Substitutions in a minibinder against a mannitol-specific enzyme IIA component

The binder covers a surface of the Anaerostipes mannitol-specific phosphotransferase enzyme IIA component where a helix and neighboring loops form a largely nonpolar patch with charged edges. It is a 93-residue minibinder whose second helix supplies most of the interface, supported by the first.

Target sequence: MMQKDKSRKPVLIKENIVLDCKAVTPEEAIIHAGELLLRSGYIKSGYISGMLSRDENFSVYLGNMLAIAHGEKGVRDQILGTGMSVLICPDGIDWHGNLVKIVMGLAAIGDEHMELLMHCANIFSDRERVERLVRCRDRERVYRMFGGI

Starting binder sequence: SRERIIRALRELVENVERNLRRLERRARRGPPGAPGAATEEDISRVKFLINFAAQFQYYYGGPAEEVDRALDRLMRRVERIERAYRAAVAAQQ

The two are predicted to dock like this:
């Protein structure tokens, strides 16, 4: 049996975690989440436009102060690797009438990250856990919450 | 793989149904604030799970009108409970 490729790019890197995001609009947050993915080599720039269009067509707000910003299907060719970014926005964002304090950027290829998404669903279905995450000032703890998947 | 996606989606919908049944039971136990009655957390959890299942289907599953309609029906059930909950809270003030 061949060894796994240990050089494979991780889904979440610490540089893609922002503990005190000051975005005030959905557009600002989506661009920030996408720029992290762009700068770290997970996407090409065209993906960010697709992330914005996706939210405009059908809000990416999920409830419990969370939005998961991902690109519409038309920009899948802009994904270079499966990656995630996490923005904690303690001041909150008016997301088309809903309060958001956590914005995740997501670029996913196939079903590689279903386990991570299912784990996130379990975490964020509990509003108290979301509120504790919003108050977290420890990047390493945030990283371990998502990076352990 | 398509099989893993279908299995995961089925598990998500089953989880919605379990949490919705729990919410429905608690909504019948008494008004907001009574022991064992439904809470804002119960409502928000079910709505979150429905929204997540819908996003998962959209992103991984492709077009599936049957699944979309099922999730819409579940959301309407939650929304009826939410409206009654909000009315009861307003009446207590």
């Amino acid at each position: 049996m061949m060894q796994k490729d240990k050089s494979r790019k991780p889904v979440l890197i610490k540089e893609n975690i922002v503990l005190d995001c000051k975005a005030v609009t959905p557009e600002e947050a989506i661009i920030h989440a996408g720029e992290l993915l762009l700068r770290s080599g997970y996407i090409k720039s065209g993906y960010i436009s697709g992330m914005l269009s996706r939210d405009e067509n059908f809000s990416v707000y999920l409830g419990n102060m969370l939005a998961i910003a991902h690109g519409e299907k038309g920009v899948r060719d802009q994904i270079l690797g499966t990656g995630m970014s996490v923005l904690i926005c303690p001041d909150g964002i008016d997301w088309h009438g809903n309060l958001v304090k956590i914005v995740m950027g997501l670029a996913a290829i196939g079903d590689e990250h279903m386990e991570l998404l299912m784990h996130c669903a379990n975490i964020f279905s509990d509003r108290e856990r979301v509120e504790r995450l919003v108050r977290c000032r420890d990047r390493e703890r945030v990283y371990r919450m998502f990076g352990g998947i | 793989s398509r099989e893993r996606i279908i299995r995961a989606l089925r598990e998500l919908v089953e989880n919605v149904e379990r949490n919705l049944r729990r919410l429905e039971r608690r909504a019948r136990r008494g008004p907001p604030g009574a022991p064992g009655a439904a809470t804002e957390e119960d409502i928000s959890r079910v709505k979150f799970l429905i929204n997540f299942a819908a996003q998962f289907q959209y992103y991984y599953g492709g077009p599936a009108e049957e699944v979309d309609r099922a999730l819409d029906r579940l959301m309407r059930r939650v929304e009826r409970i939410e409206r009654a909950y909000r009315a009861a809270v307003a009446a207590q003030q």

All structures and outcomes are computed, and none has been confirmed by experiment. Each variant is built on the running best, initially the starting design, and compared with it. Residues belong to the binder unless identified as the target's.

The Arg4Pro variant is set against the running best, and its predicted binding is inferior. Arg4, in the first helix, forms salt bridges with target Asp111 and Glu115 and lies against target Met114, whereas proline only rests on target Asp111. Losing the positive charge at this acidic edge probably matters, and proline may also disturb the helix.

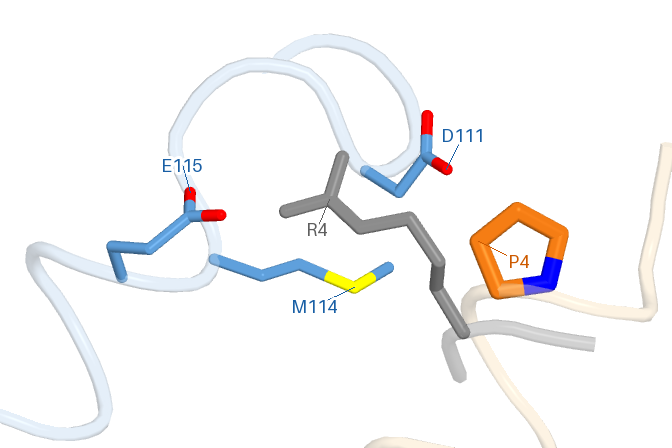
Arg4Pro, with the old side chain in gray, the new one in orange, and target Asp111, Met114 and Glu115 in blue. In every panel, a dashed line is a polar contact in that particular model; a bond that most other predictions lack is treated as absent in the text.

Variant Ser44Leu with Leu49Thr behaves in the model as a compromised binder. In the second helix, Leu44 cannot make serine's hydrogen bond to target Asn64, and Thr49 gives up leucine's contact with target Ser125. The first helix also loses contacts with target Met114, Glu115 and Met118. Either substitution could be responsible, and neither is kept.

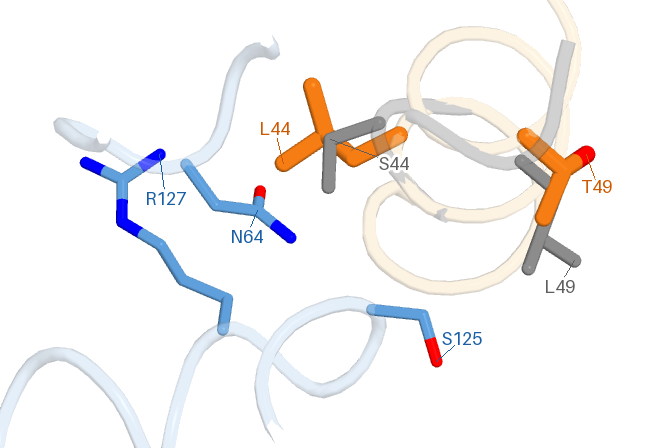
Ser44Leu and Leu49Thr with target Asn64, Ser125 and Arg127.

Introducing Phe48Leu into the binder sharply decreases its predicted affinity. Phe48, in the second helix, sits between target Leu62, Gly63, Asn64 and Leu66 on one side and target Ala121, Phe124 and Ser125 on the other. Leucine reaches only target Asn64, Phe124 and Ser125, which suggests that a nonpolar side chain needs the broad, flat shape of the ring to span this pocket.

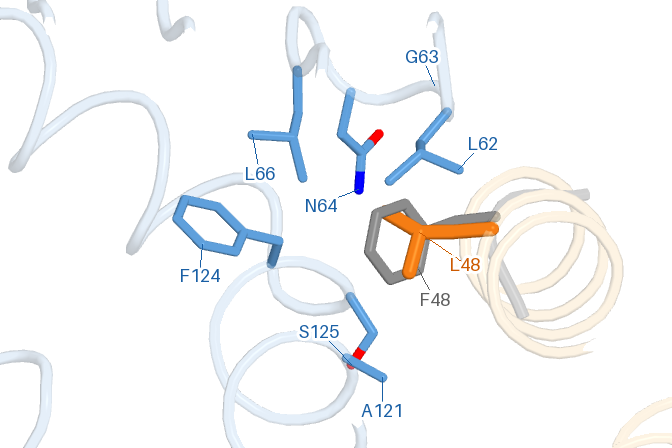
Phe48Leu among target Leu62, Asn64, Leu66, Ala121, Phe124 and Ser125.

Relative to the running best, Ser1Thr with Asn51Val seems to leave predicted complex formation essentially unaffected. The N-terminal residue loses its backbone hydrogen bond to target Asp111. Val51, in the second helix, stays against target Leu62 but lacks asparagine's hydrogen bond to that residue's backbone. These bonds appear dispensable here, but the pair is not carried forward.

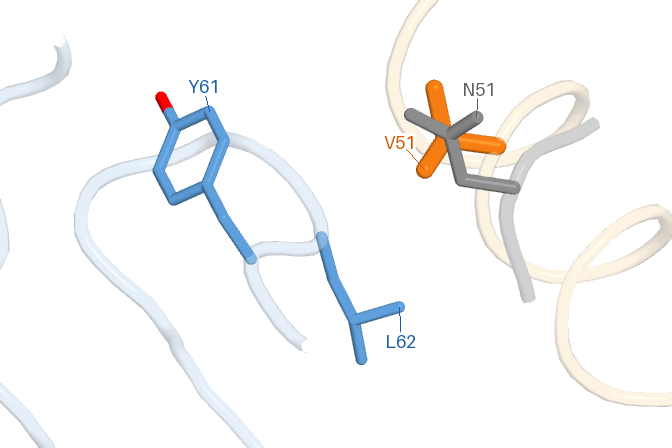
Asn51Val beside target Tyr61 and Leu62.

For predicted binding, Glu11Gly with Tyr60Leu is detrimental. Glu11 only grazes target Met118, so glycine removes little contact, although it may destabilize the first helix. In the second helix, Leu60 retains tyrosine's contacts with target Met114 and Leu117 but no longer reaches target Asp111. The two effects cannot be separated.

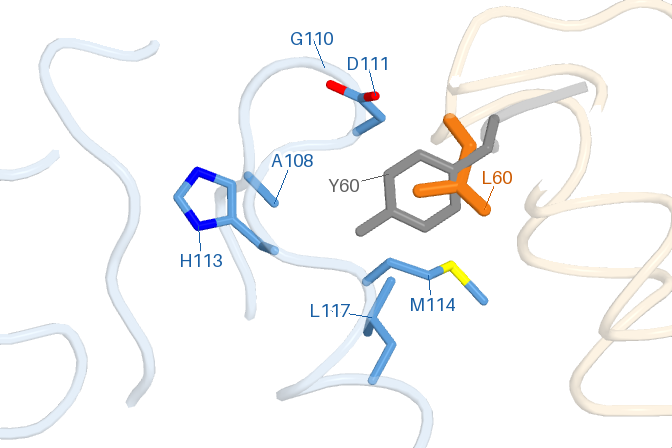
Tyr60Leu near target Asp111, Met114 and Leu117.

Under Phe48Ile with Asn51Val, predicted affinity goes down steeply. The model cannot place this variant reliably on the target, so its contacts are unknown. Because Asn51Val is tolerated alongside Ser1Thr, the likelier cause is the branched isoleucine replacing the ring between target Leu62 and Phe124.

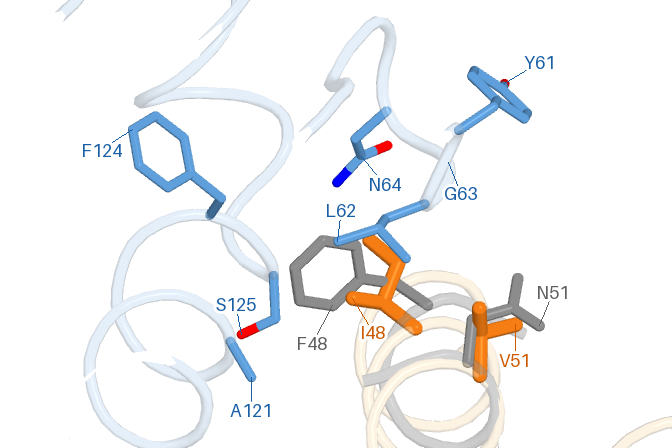
Phe48Ile and Asn51Val with target Leu62, Asn64, Ala121 and Phe124.

When Glu41Asp with Phe48Ala is set against the running best, its computed binding is inferior. Glu41, in the second helix, lies along target Arg127 and hydrogen bonds to its backbone, while the shorter aspartate hardly reaches it. Ala48 contacts only target Ser125, and the vacated pocket plausibly contributes to the loss. The penalty is smaller than for Phe48Leu, however, so lost contact alone does not set its size.

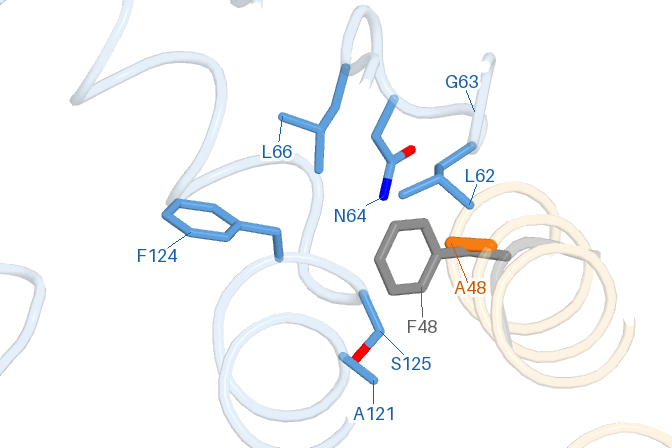
Phe48Ala among target Leu62, Leu66, Ala121, Phe124 and Ser125.

Variant Phe52Ser behaves in the model as an improved binder and becomes the running best. Phe52, one helical turn from Phe48, presses against target Leu62, Leu117 and Ala121, while serine only brushes target Leu62 and Ala121. Elsewhere, Glu40 gains a salt bridge with target Arg127 and Arg4 loses one with target Glu115. The contacts do not clearly explain the gain; one possibility is that the bulky ring crowds the interface.

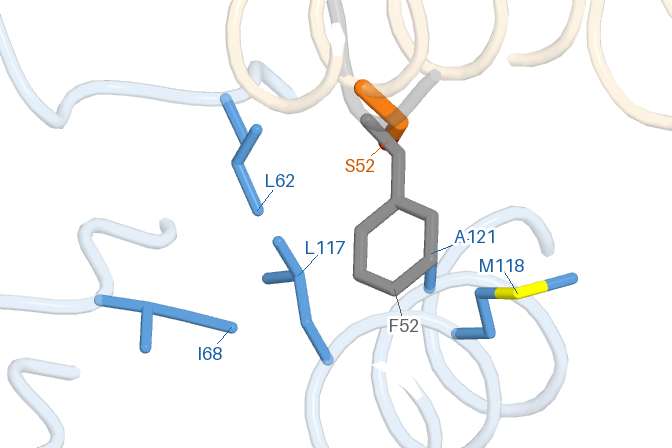
Phe52Ser facing target Leu62, Leu117 and Ala121.

Introducing Arg45Ser and Phe48Leu greatly decreases predicted affinity. Position 45, in the second helix, touches target Ser125 with either side chain, but Leu48 loses the ring's contacts with target Gly63, Leu66 and Phe124. The result resembles that of Phe48Leu alone, pointing to a poorly filled pocket without excluding a cost from Arg45Ser.

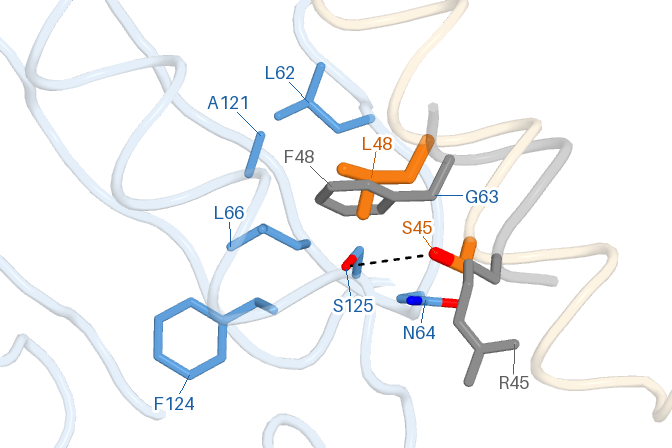
Arg45Ser and Phe48Leu with target Gly63, Leu66, Phe124 and Ser125.

Relative to the running best, Phe56Val with Tyr60Glu seems to favor complex formation in the model, and both substitutions are carried forward. Val56, in the second helix, touches target Leu117 as well as the target Met114 that phenylalanine meets. Glu60 gives up tyrosine's hydrogen bonds to target His113 and the target Met114 backbone, leaving almost no contact. Ile5 and Ala8 now reach target Met114, so the reduced bulk may let the first helix settle closer.

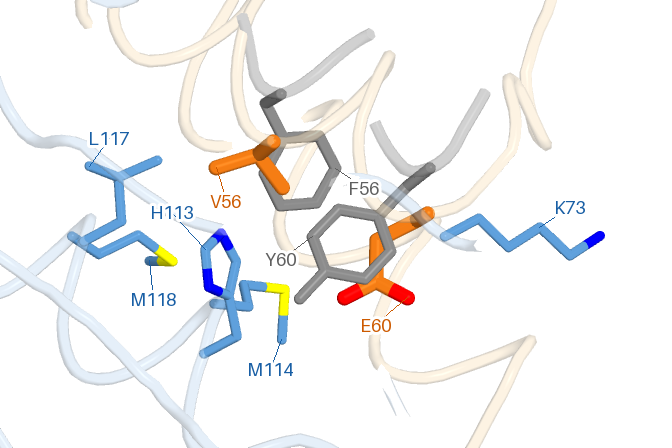
Phe56Val and Tyr60Glu near target His113, Met114 and Leu117.

For computed binding, Ala8Ile with Asn51Ile is strongly detrimental. Ile8, in the first helix, keeps alanine's contact with target Met114 and adds target Met118. Ile51 remains against target Leu62 without the hydrogen bond to its backbone. The tolerated Val51 also lacks that bond, so the contacts offer no clear explanation, though either isoleucine may be too bulky for its place.

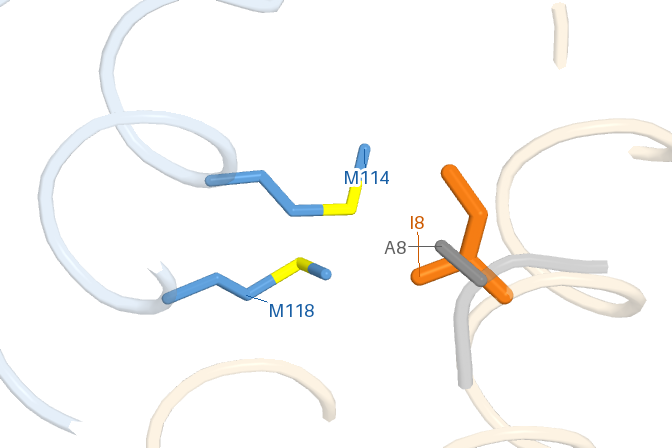
Ala8Ile beside target Met114 and Met118.

Under Leu12Met with Glu60Tyr, predicted affinity goes up, and this variant becomes the running best. Met12, in the first helix, rests on target Met118 as leucine does. The restored Tyr60 lies against target His113 and Met114 and hydrogen bonds to the backbone of target Gly110 and Met114, while Ile5 gains contact with target Asp111. The contacts suggest that tyrosine contributes, but neither substitution is tested alone.

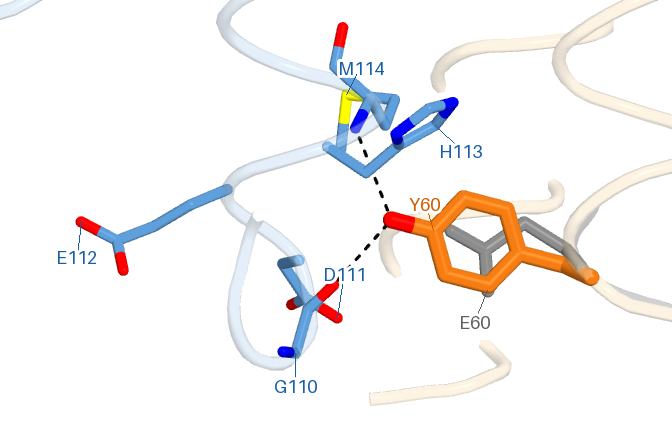
Glu60Tyr with target Gly110, His113 and Met114.

The Ser44Ala variant is set against the running best, and its predicted binding is practically indistinguishable. Alanine loses the hydrogen bond to target Asn64 and only skims that residue and target Arg127. The bond therefore seems to add little, and its loss is unlikely to explain the Ser44Leu and Leu49Thr result. Ser44 stays.

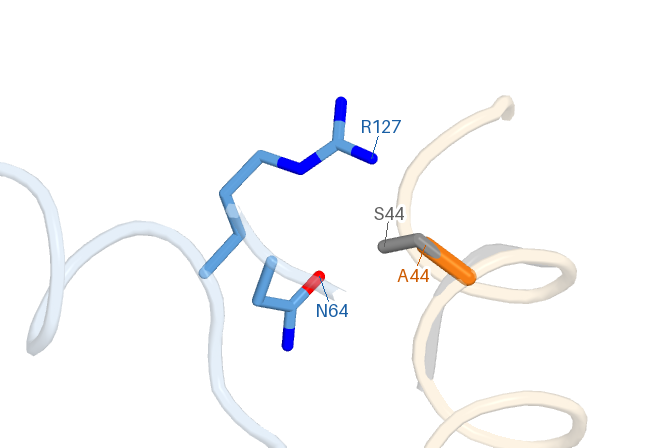
Ser44Ala near target Asn64 and Arg127.

Variant Arg45Ala with Ser52Phe behaves in the model as a severely compromised binder. Ala45 retains little of arginine's contact with target Ser125, while Phe52 meets target Leu62, Leu117, Met118 and Ala121. Ile5 loses contact with target Asp111, and Tyr60 its hydrogen bond to target Gly110. This fits the idea that a ring at position 52 displaces other contacts, although Arg45Ala may share the cost.

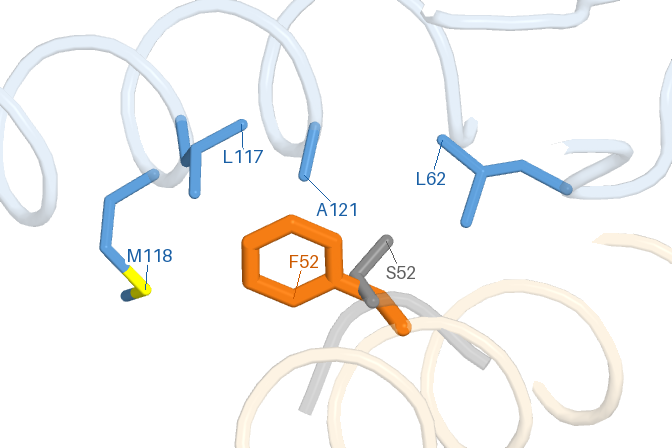
Ser52Phe facing target Leu62, Leu117, Met118 and Ala121.

Introducing Ile5Ala and Phe48His markedly decreases predicted affinity. Ala5 loses most of isoleucine's contact with target Asp111 and Met114. His48 occupies much of the pocket and hydrogen bonds to the backbone of target Leu62 and Ala121, but misses target Gly63 and Leu66. The new bonds may not repay the burial of a polar ring, and the smaller side chain at position 5 may add to the loss.

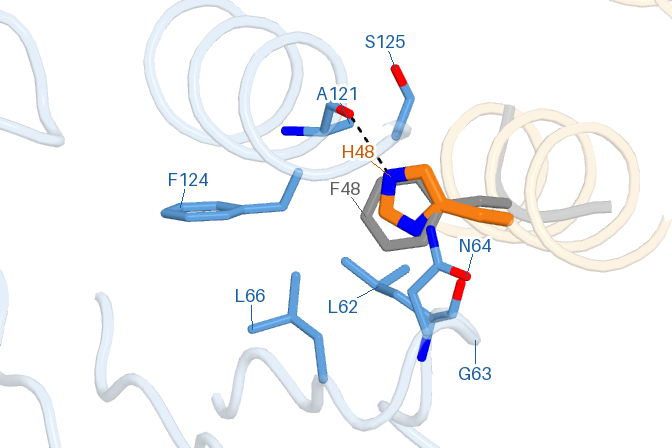
Phe48His among target Leu62, Gly63, Leu66, Ala121 and Phe124.

Relative to the running best, Arg4Gln with Arg45Phe seems to strongly disfavor predicted complex formation. Neutral Gln4 forfeits the salt bridges with target Asp111 and Glu115. Phe45 still touches target Ser125, but nearby Glu41 loses its salt bridge with target Arg127. As with Arg4Pro, lost charge pairing is a plausible cause, though position 45 may also contribute.

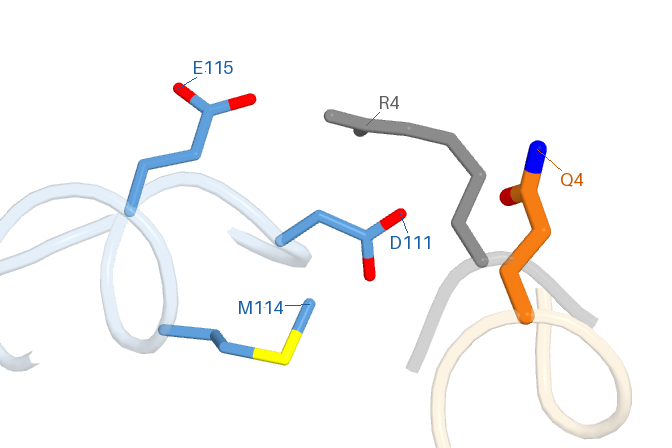
Arg4Gln with target Asp111, Met114 and Glu115.

For modelled binding, Ser1Asp with Tyr59Gln is detrimental. Asp1 loses the backbone hydrogen bond to target Asp111 and brings a like charge near it. Tyr59, in the second helix, lies against target His70, Arg76 and His113 and hydrogen bonds to that arginine. Of these, glutamine keeps only target His70, bonding instead to target Arg54, Gly71 and Lys73. Charge repulsion or loss of the ring's broad surface could account for the decline.

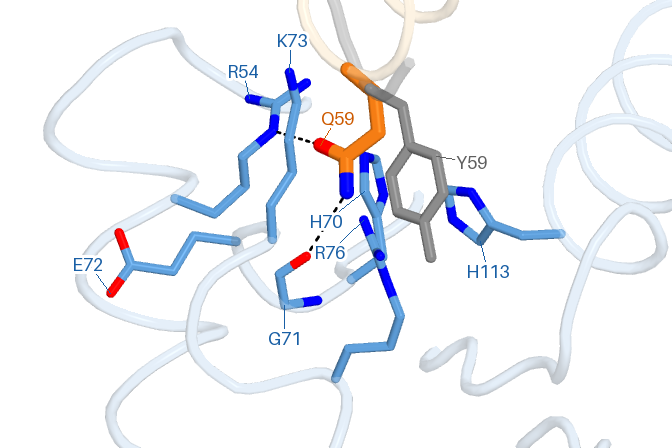
Tyr59Gln among target Arg54, His70, Gly71, Lys73, Arg76 and His113.

Under Glu41Phe, predicted affinity holds about steady. Phenylalanine trades the salt bridge with target Arg127 for packing against target Arg127 and Glu128, and Glu40 takes over the pairing with that arginine. This compensation may explain the tolerance, and the substitution is not carried forward.

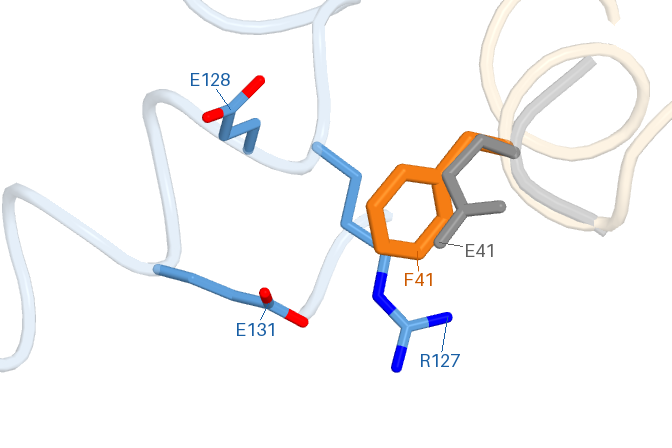
Glu41Phe beside target Arg127, Glu128 and Glu131.

The best design overall is the one produced by Leu12Met with Glu60Tyr. It differs from the start by Leu12Met, Phe52Ser and Phe56Val, with position 60 back at tyrosine. Its interface is modelled confidently, and its predicted binding is far better than that of the start.

Final binder sequence: SRERIIRALREMVENVERNLRRLERRARRGPPGAPGAATEEDISRVKFLINSAAQVQYYYGGPAEEVDRALDRLMRRVERIERAYRAAVAAQQ

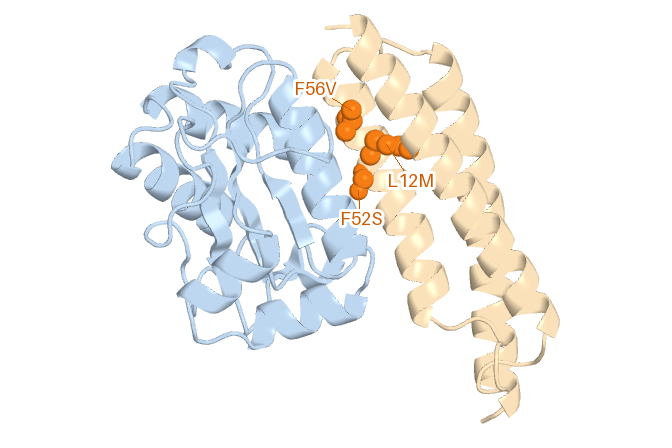
The final complex, with the target in pale blue, the binder in pale orange and the side chains that differ from the start as orange spheres.

The predictions most clearly favor phenylalanine at position 48, in the pocket lined by target Leu62, Leu66, Ala121 and Phe124, and a small residue such as serine at position 52. They also favor arginine at position 4, opposite target Asp111 and Glu115. Paired substitutions give less direct support for valine at 56, tyrosines at 59 and 60, arginine at 45, and a nonpolar face of Ile5, Ala8 and Met12 along target Met114 and Met118. Phe41, Ala44 and the combination of Thr1 with Val51 are tolerated.

The predictions disfavor phenylalanine at 52, isoleucines at 8 and 51 together, and every variant that replaces Arg4 or puts an aliphatic residue or histidine at 48. On this surface they reward a large nonpolar ring in the pocket, with compact side chains in the two helical turns that follow it.